Client: The surface my nanobody covers is a patch of beta strands and neighboring loops on 30S ribosomal protein S6e, from an unclassified Candidatus Micrarchaeota.

The target sequence is: MKIVISHKEKSYQTEADSAQFSGKKIGDEIDGSLVKAEAAGYKLVITGGSDSSGFPMRRDVHGQAIKKIVIGKGTGMRKTVKGLRMAKRVHGNTVEIKIAQLNTKVVLEGEKKLDELFPKTEKKEEKDRNKDKKKK

The starting nanobody is: QVQLVESGGGLVQAGGSLRLSCAASGIISDFFYSAWYRQDPGKQRALVARIYSSGDIYYDDSVKGRFTISRDNAKNTVHLQMNSLKPEDTAVYYCNAVDYEDFENYWGQGTQVTVSS

How do they meet?

Consultant: The structures here are computed, so every effect on binding is a prediction and not a measurement. Numbering is sequential along each chain, and residues are the binder's unless I assign them to the target.

The target offers nonpolar side chains at I26, V45, V107 and L108, alongside charged E29, R59 and K105. The binder meets them with all three CDR loops and some framework. Each mutant is compared with the template, the best design so far.

Client: Should I prioritize R to L at position 50 with Y to L at position 52?

Consultant: No, predicted binding falls sharply. In CDR2, R50 forms a salt bridge with target E29, while Y52 rests on target G27 and hydrogen-bonds to its backbone. Leucine side chains can make neither polar interaction, which may be why the mutant has no reliable placement.

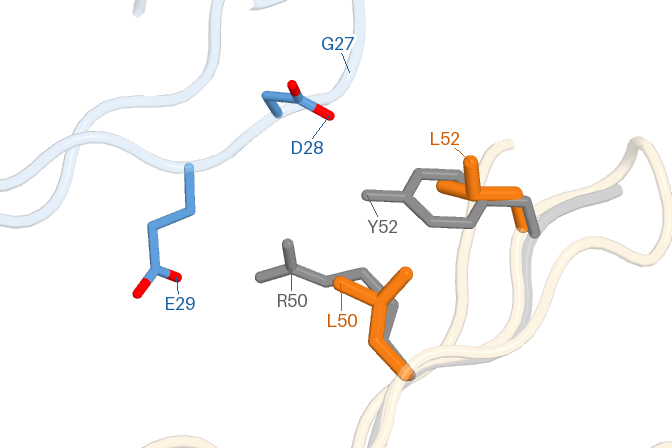
R to L at position 50 and Y to L at position 52, overlaid on the template's pose near target G27, D28 and E29, with old side chains gray, new ones orange and target residues blue. Dashes in these pictures mark polar contacts in a single prediction; a bond that most other predictions lack is treated as absent in the text.

Client: In what direction would Y to K at position 58 with E to D at position 104 move binding?

Consultant: Upward, by prediction, so this becomes the template. Position 58 in CDR2 has no consistent contact before or after. In CDR3, the shorter D104 keeps the salt bridge to target K105, and F103 gains contact with target V45. Neither substitution can be credited alone.

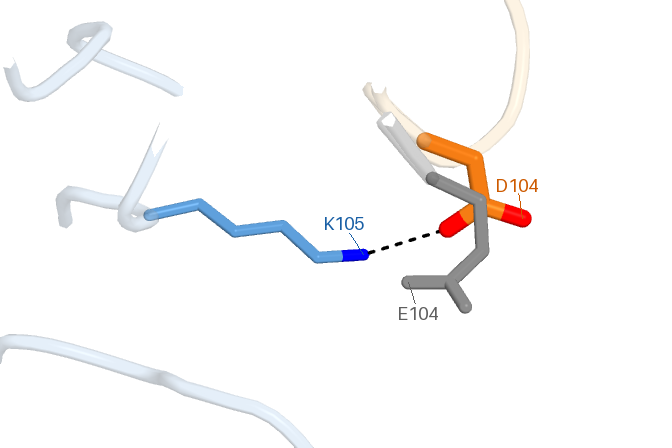
E to D at position 104, beside target K105.

Client: Consider Y to F at position 52 with S to D at position 53. Does that raise, lower or preserve binding?

Consultant: It greatly lowers predicted binding. Y52 lies against target G27 and S53 has no regular partner, but the mutant's position is uncertain. The missing hydroxyl or a new acid near target D28 could be responsible.

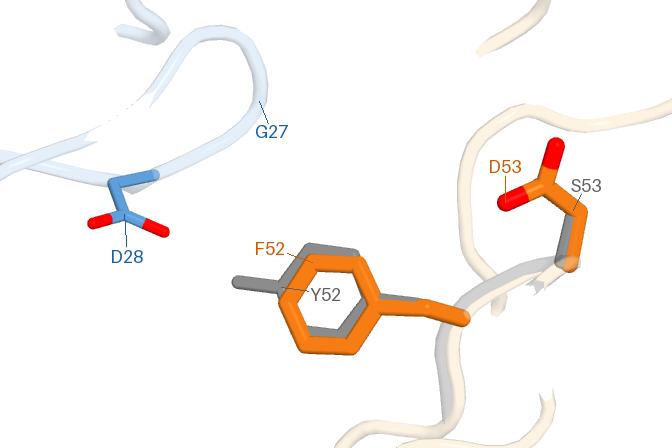
Y to F at position 52 and S to D at position 53, overlaid on the template's pose near target G27 and D28.

Client: Would you keep or drop F to Y at position 32 with R to K at position 50?

Consultant: Drop it; modelled binding suffers badly. F32 in CDR1 covers target I26 and G27, and R50 pairs with target E29. Both substitutions are conservative, yet no convincing complex emerges, so retaining a ring and a positive charge appears insufficient.

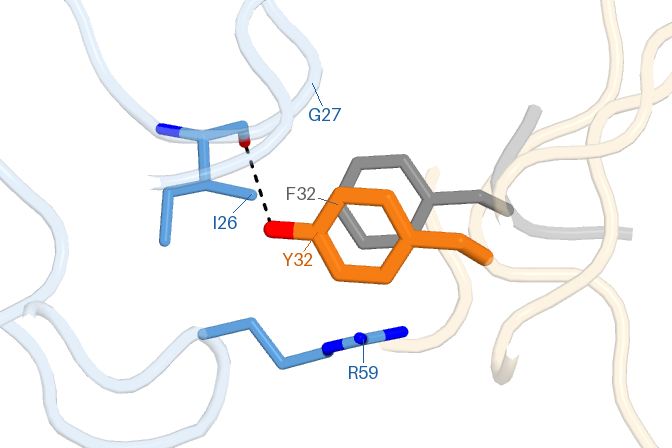
F to Y at position 32, near target I26, G27 and R59.

Client: Is F to K at position 32 with Y to G at position 33 worth prioritizing?

Consultant: No, expected binding drops steeply. These CDR1 rings cover target I26, G27 and V45, and the mutant finds no dependable fit. Putting a charge against nonpolar surface while removing the adjacent side chain plausibly undoes that packing.

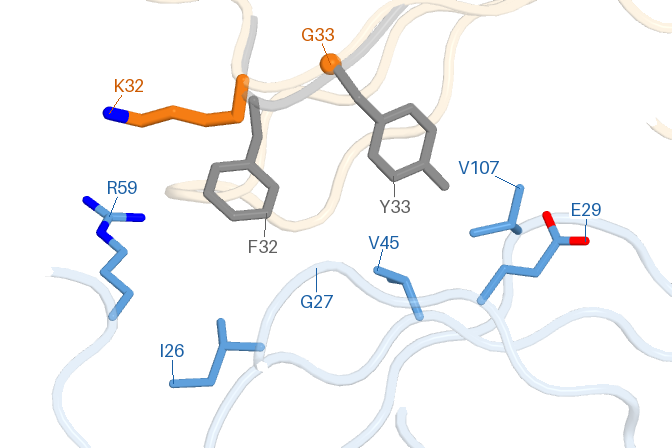
F to K at position 32 and Y to G at position 33, overlaid on the template's pose near target I26, G27 and V45.

Client: Which way would Y to R at position 52 with F to V at position 103 move binding?

Consultant: Downward, in the prediction. R52 gains a salt bridge to target D28 but sits near the like charge of target K25. F103 covers target I26, V45 and T47, whereas the smaller valine only grazes target K105. The binder shifts, making some new contacts but losing the hydrogen bonds from Y37 to target E29 and from Y100 to target R59.

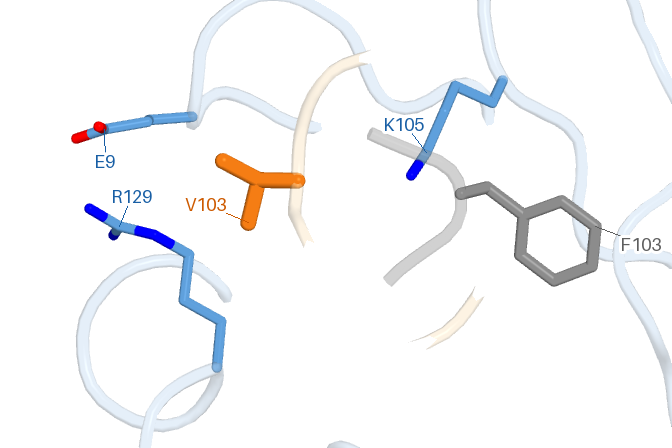
F to V at position 103, with the template overlaid on the new pose, near target E9, K105 and R129.

Client: Take D to E at position 102 with N to Y at position 105. Is binding raised, lowered or preserved?

Consultant: It is predicted to be much lower. The D102 backbone hydrogen-bonds to target K105, and N105 to the backbone of target V107. The mutant cannot be placed with confidence; perhaps the bulky tyrosine crowds that strand, though the longer acid may contribute.

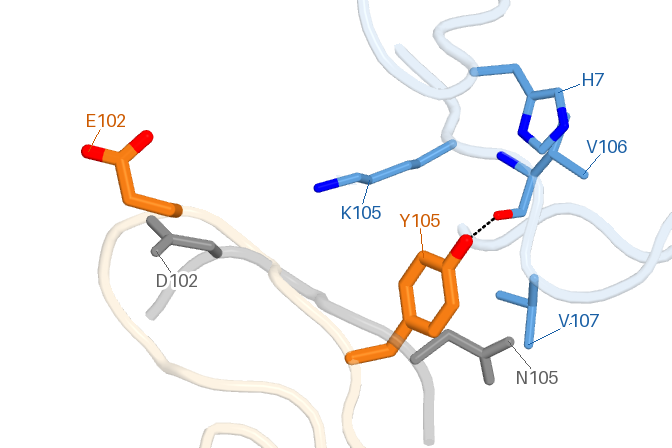
D to E at position 102 and N to Y at position 105, near target K105, V106 and V107.

Client: Do I keep or drop F to W at position 103 with D to S at position 104?

Consultant: Keep it as the new template; computed binding improves. W103 still covers target I26, V45 and T47 and adds a backbone hydrogen bond to target K105, while D102 loses its own. S104 merely brushes that lysine, so the salt bridge seems dispensable in this combination.

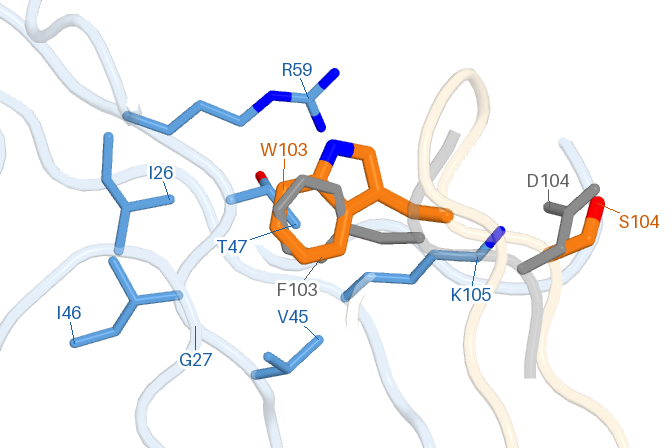
F to W at position 103 and D to S at position 104, near target I26, V45, T47 and K105.

Client: Should I prioritize Y to S at position 100 with W to F at position 103?

Consultant: No, predicted binding falls a long way. Y100 leans on target R59 and W103 covers the patch around target V45. Shrinking both may remove too much CDR3 packing, though the mutant gives no trustworthy arrangement to inspect.

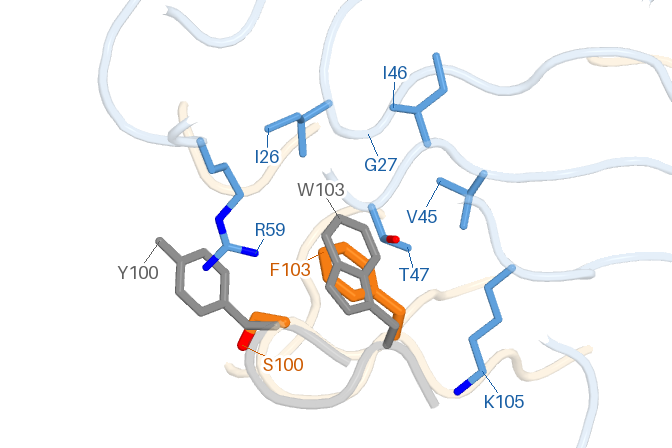
Y to S at position 100 and W to F at position 103, near target I26, V45, T47 and R59.

Client: Where would S to D at position 53 with W to F at position 103 move binding?

Consultant: Downward, as modelled. Position 53 stays without a steady partner. F103 holds target T47 and the backbone bond to target K105 but lets go of target I26 and V45. That loss may outweigh D102 regaining its backbone bond.

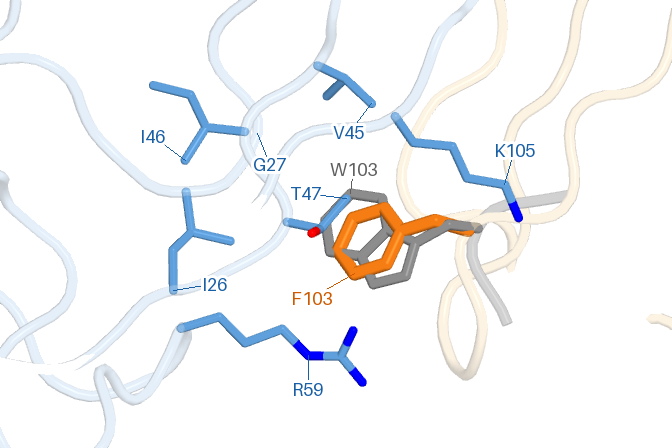
W to F at position 103, near target I26, V45, T47 and K105.

Client: Consider S to D at position 54 with W to F at position 103. What happens to binding?

Consultant: The pair lowers predicted binding severely. F103 again loses target I26 and V45, and framework W107 also comes off target L108. Neither serine nor aspartate at 54 engages the target consistently, so the contacts only partly explain so large a fall.

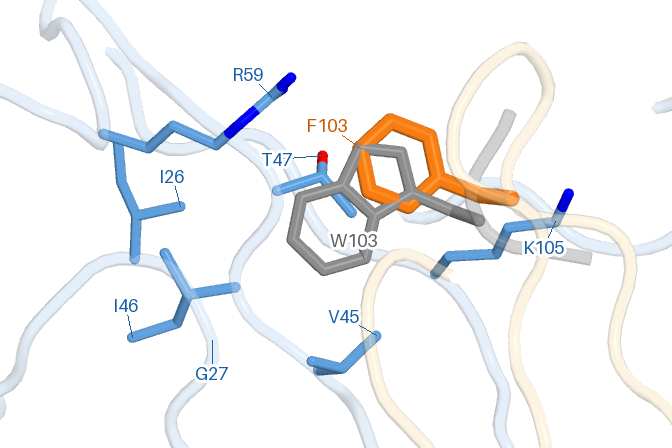
W to F at position 103, with target I26, V45 and T47.

Client: Would you keep or drop W to F at position 103 with N to P at position 105?

Consultant: Keep it; expected binding improves, making this the template. F103 loses its backbone bond to target K105 but spans target I26, V45, T47 and R59. P105 gives up the hydrogen bond to target V107 while staying against it. The E101 and D102 backbones gain bonds to target R59 and K105 respectively, and Y37 reaches target K43. Proline restricts the backbone and may favor a CDR3 shape that suits phenylalanine.

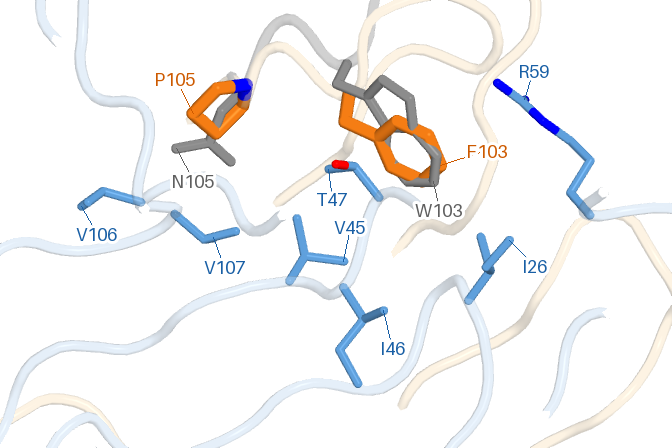
W to F at position 103 and N to P at position 105, near target I26, V45, T47, R59 and V107.

Client: Does R to F at position 50 with E to I at position 101 deserve priority?

Consultant: No, computed binding falls heavily. I101 preserves the backbone bond to target R59. F50 still touches target E29 but cannot pair with its charge, which seems the likelier cause, although S104 also loses a hydrogen bond to target K105.

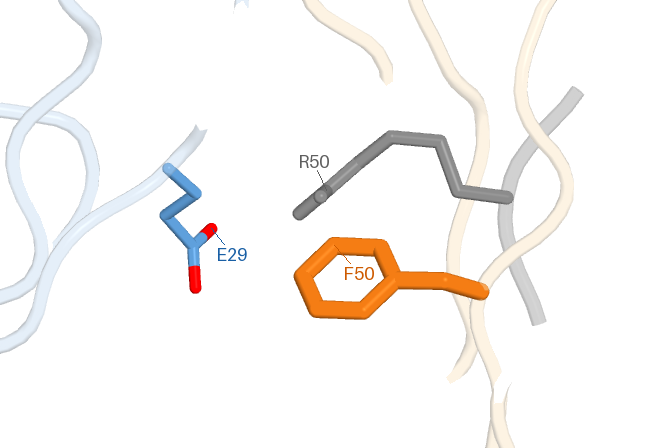
R to F at position 50, beside target E29.

Client: In what direction would Y to S at position 100 with P to A at position 105 move binding?

Consultant: Downward, by prediction. S100 keeps the backbone bond to target R59 without the ring's packing, and A105 still meets target V107. E101 and S104 lose hydrogen bonds and F103 leaves target I26, suggesting a looser CDR3.

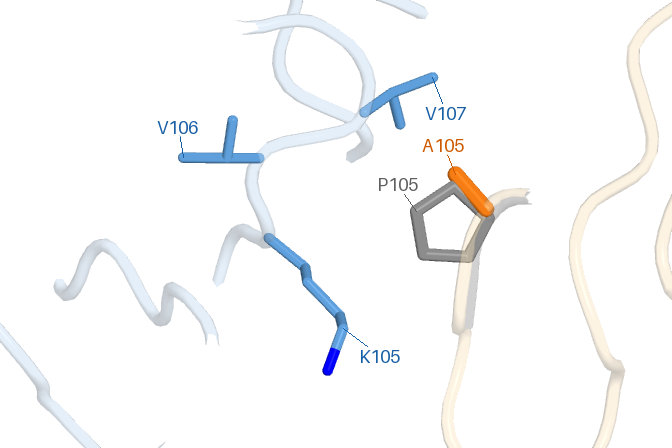
P to A at position 105, near target K105, V106 and V107.

Client: Does Y to S at position 33 with D to N at position 102 raise, lower or preserve binding?

Consultant: It lowers modelled binding drastically, leaving no credible placement. In the template, Y33 only skims the target, and D102 bonds to target K105 through backbone that asparagine also has. These contacts do not explain the result.

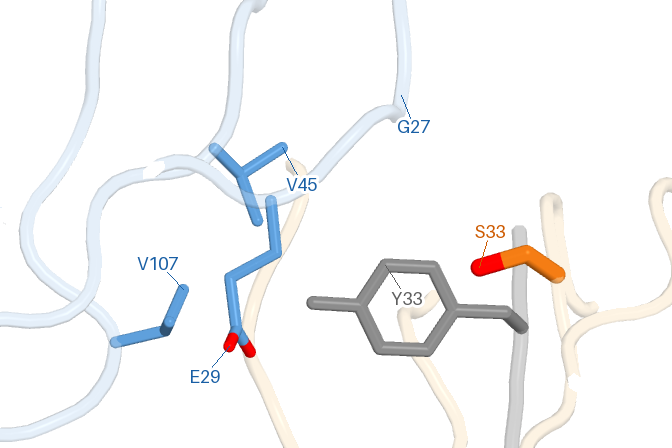
Y to S at position 33, near target G27, E29, V45 and V107.

Client: Keep or drop Y to T at position 33 with R to V at position 50?

Consultant: Drop it; predicted binding suffers greatly. Threonine replaces a lightly touching ring, and valine cannot reproduce the salt bridge to target E29. No clear binding position remains, and either substitution could be responsible.

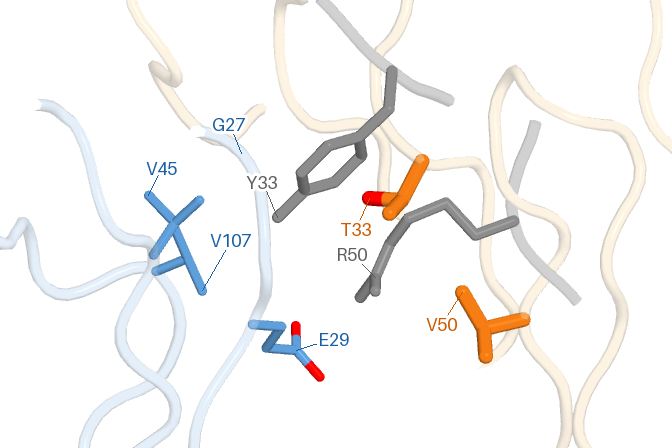
Y to T at position 33 and R to V at position 50, near target G27, E29, V45 and V107.

Client: Should I prioritize Y to F at position 52 with Y to S at position 100?

Consultant: No, expected binding is far weaker. F52 stays on target G27 but lacks the hydroxyl to bond with its backbone. S100 retains only its backbone bond to target R59, while E101 and F103 lose their contacts with that arginine and F103 leaves target V45. Losses in both loops probably add up.

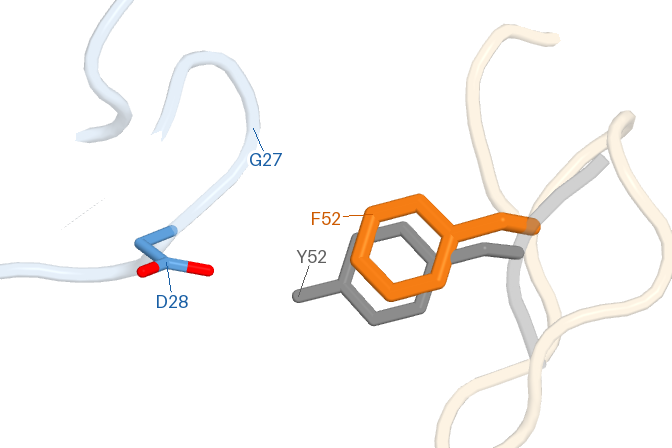
Y to F at position 52, near target G27 and D28.

Client: Which way would F to I at position 32 with D to L at position 102 move binding?

Consultant: Steeply downward, as computed. I32 touches target G27 but no longer target I26, while L102 keeps the backbone bond to target K105. Y37 also loses target K43, and E101 its bond to target R59. The ring's reach may matter, though position 102 could share the blame.

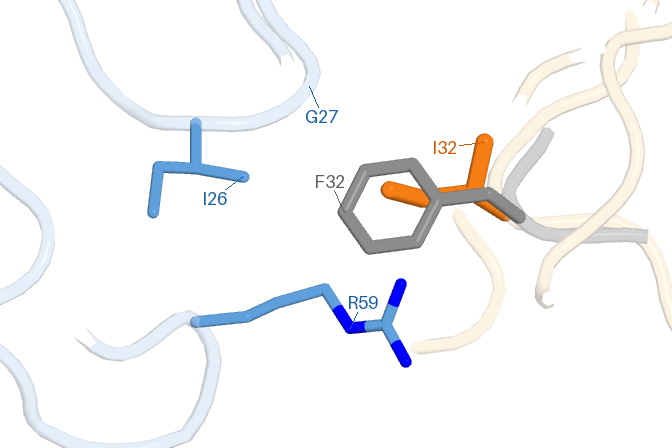
F to I at position 32, near target I26, G27 and R59.

Client: Which design comes out best overall?

Consultant: The one carrying Y to K at position 58, E to S at position 104 and N to P at position 105, with position 103 back at phenylalanine. Its predicted binding is far better than the start's, and its interface is confidently modelled. Here K58 forms a salt bridge with target D28, and S104 hydrogen-bonds to target K105.

Its sequence is: QVQLVESGGGLVQAGGSLRLSCAASGIISDFFYSAWYRQDPGKQRALVARIYSSGDIKYDDSVKGRFTISRDNAKNTVHLQMNSLKPEDTAVYYCNAVDYEDFSPYWGQGTQVTVSS

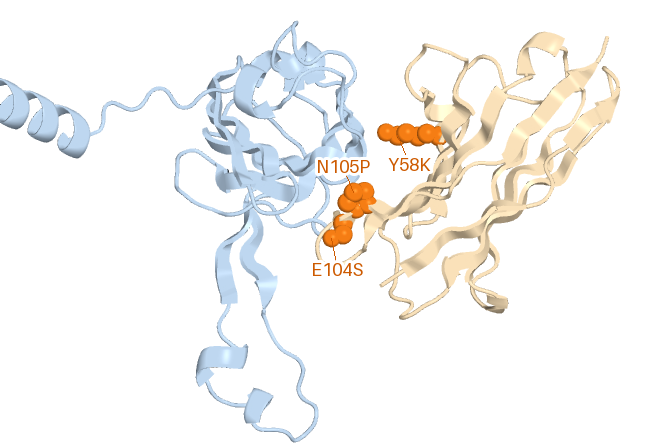
The whole final complex, with the target pale blue, the binder pale orange and side chains that differ from the start as orange spheres.

Client: What does this target want from a binder?

Consultant: The predictions favor aromatic rings across the patch: F32 on target I26 and G27, Y100 on target R59, and phenylalanine or tryptophan at 103, depending on its neighbors, over target I26, V45 and T47. In CDR2 they favor arginine at 50 for target E29, tyrosine at 52 for the backbone of target G27, and possibly lysine at 58 for target D28. CDR3 fares best with backbone bonds to target R59 and K105, a small polar residue at 104, and proline at 105 joining W107 against target V107.

They disfavor mutants that replace R50, remove the rings at 32, 33, 100 or 103, strip the hydroxyl from Y52, or add acids at 53 or 54. Because the substitutions come in pairs, each preference for a single position remains an inference.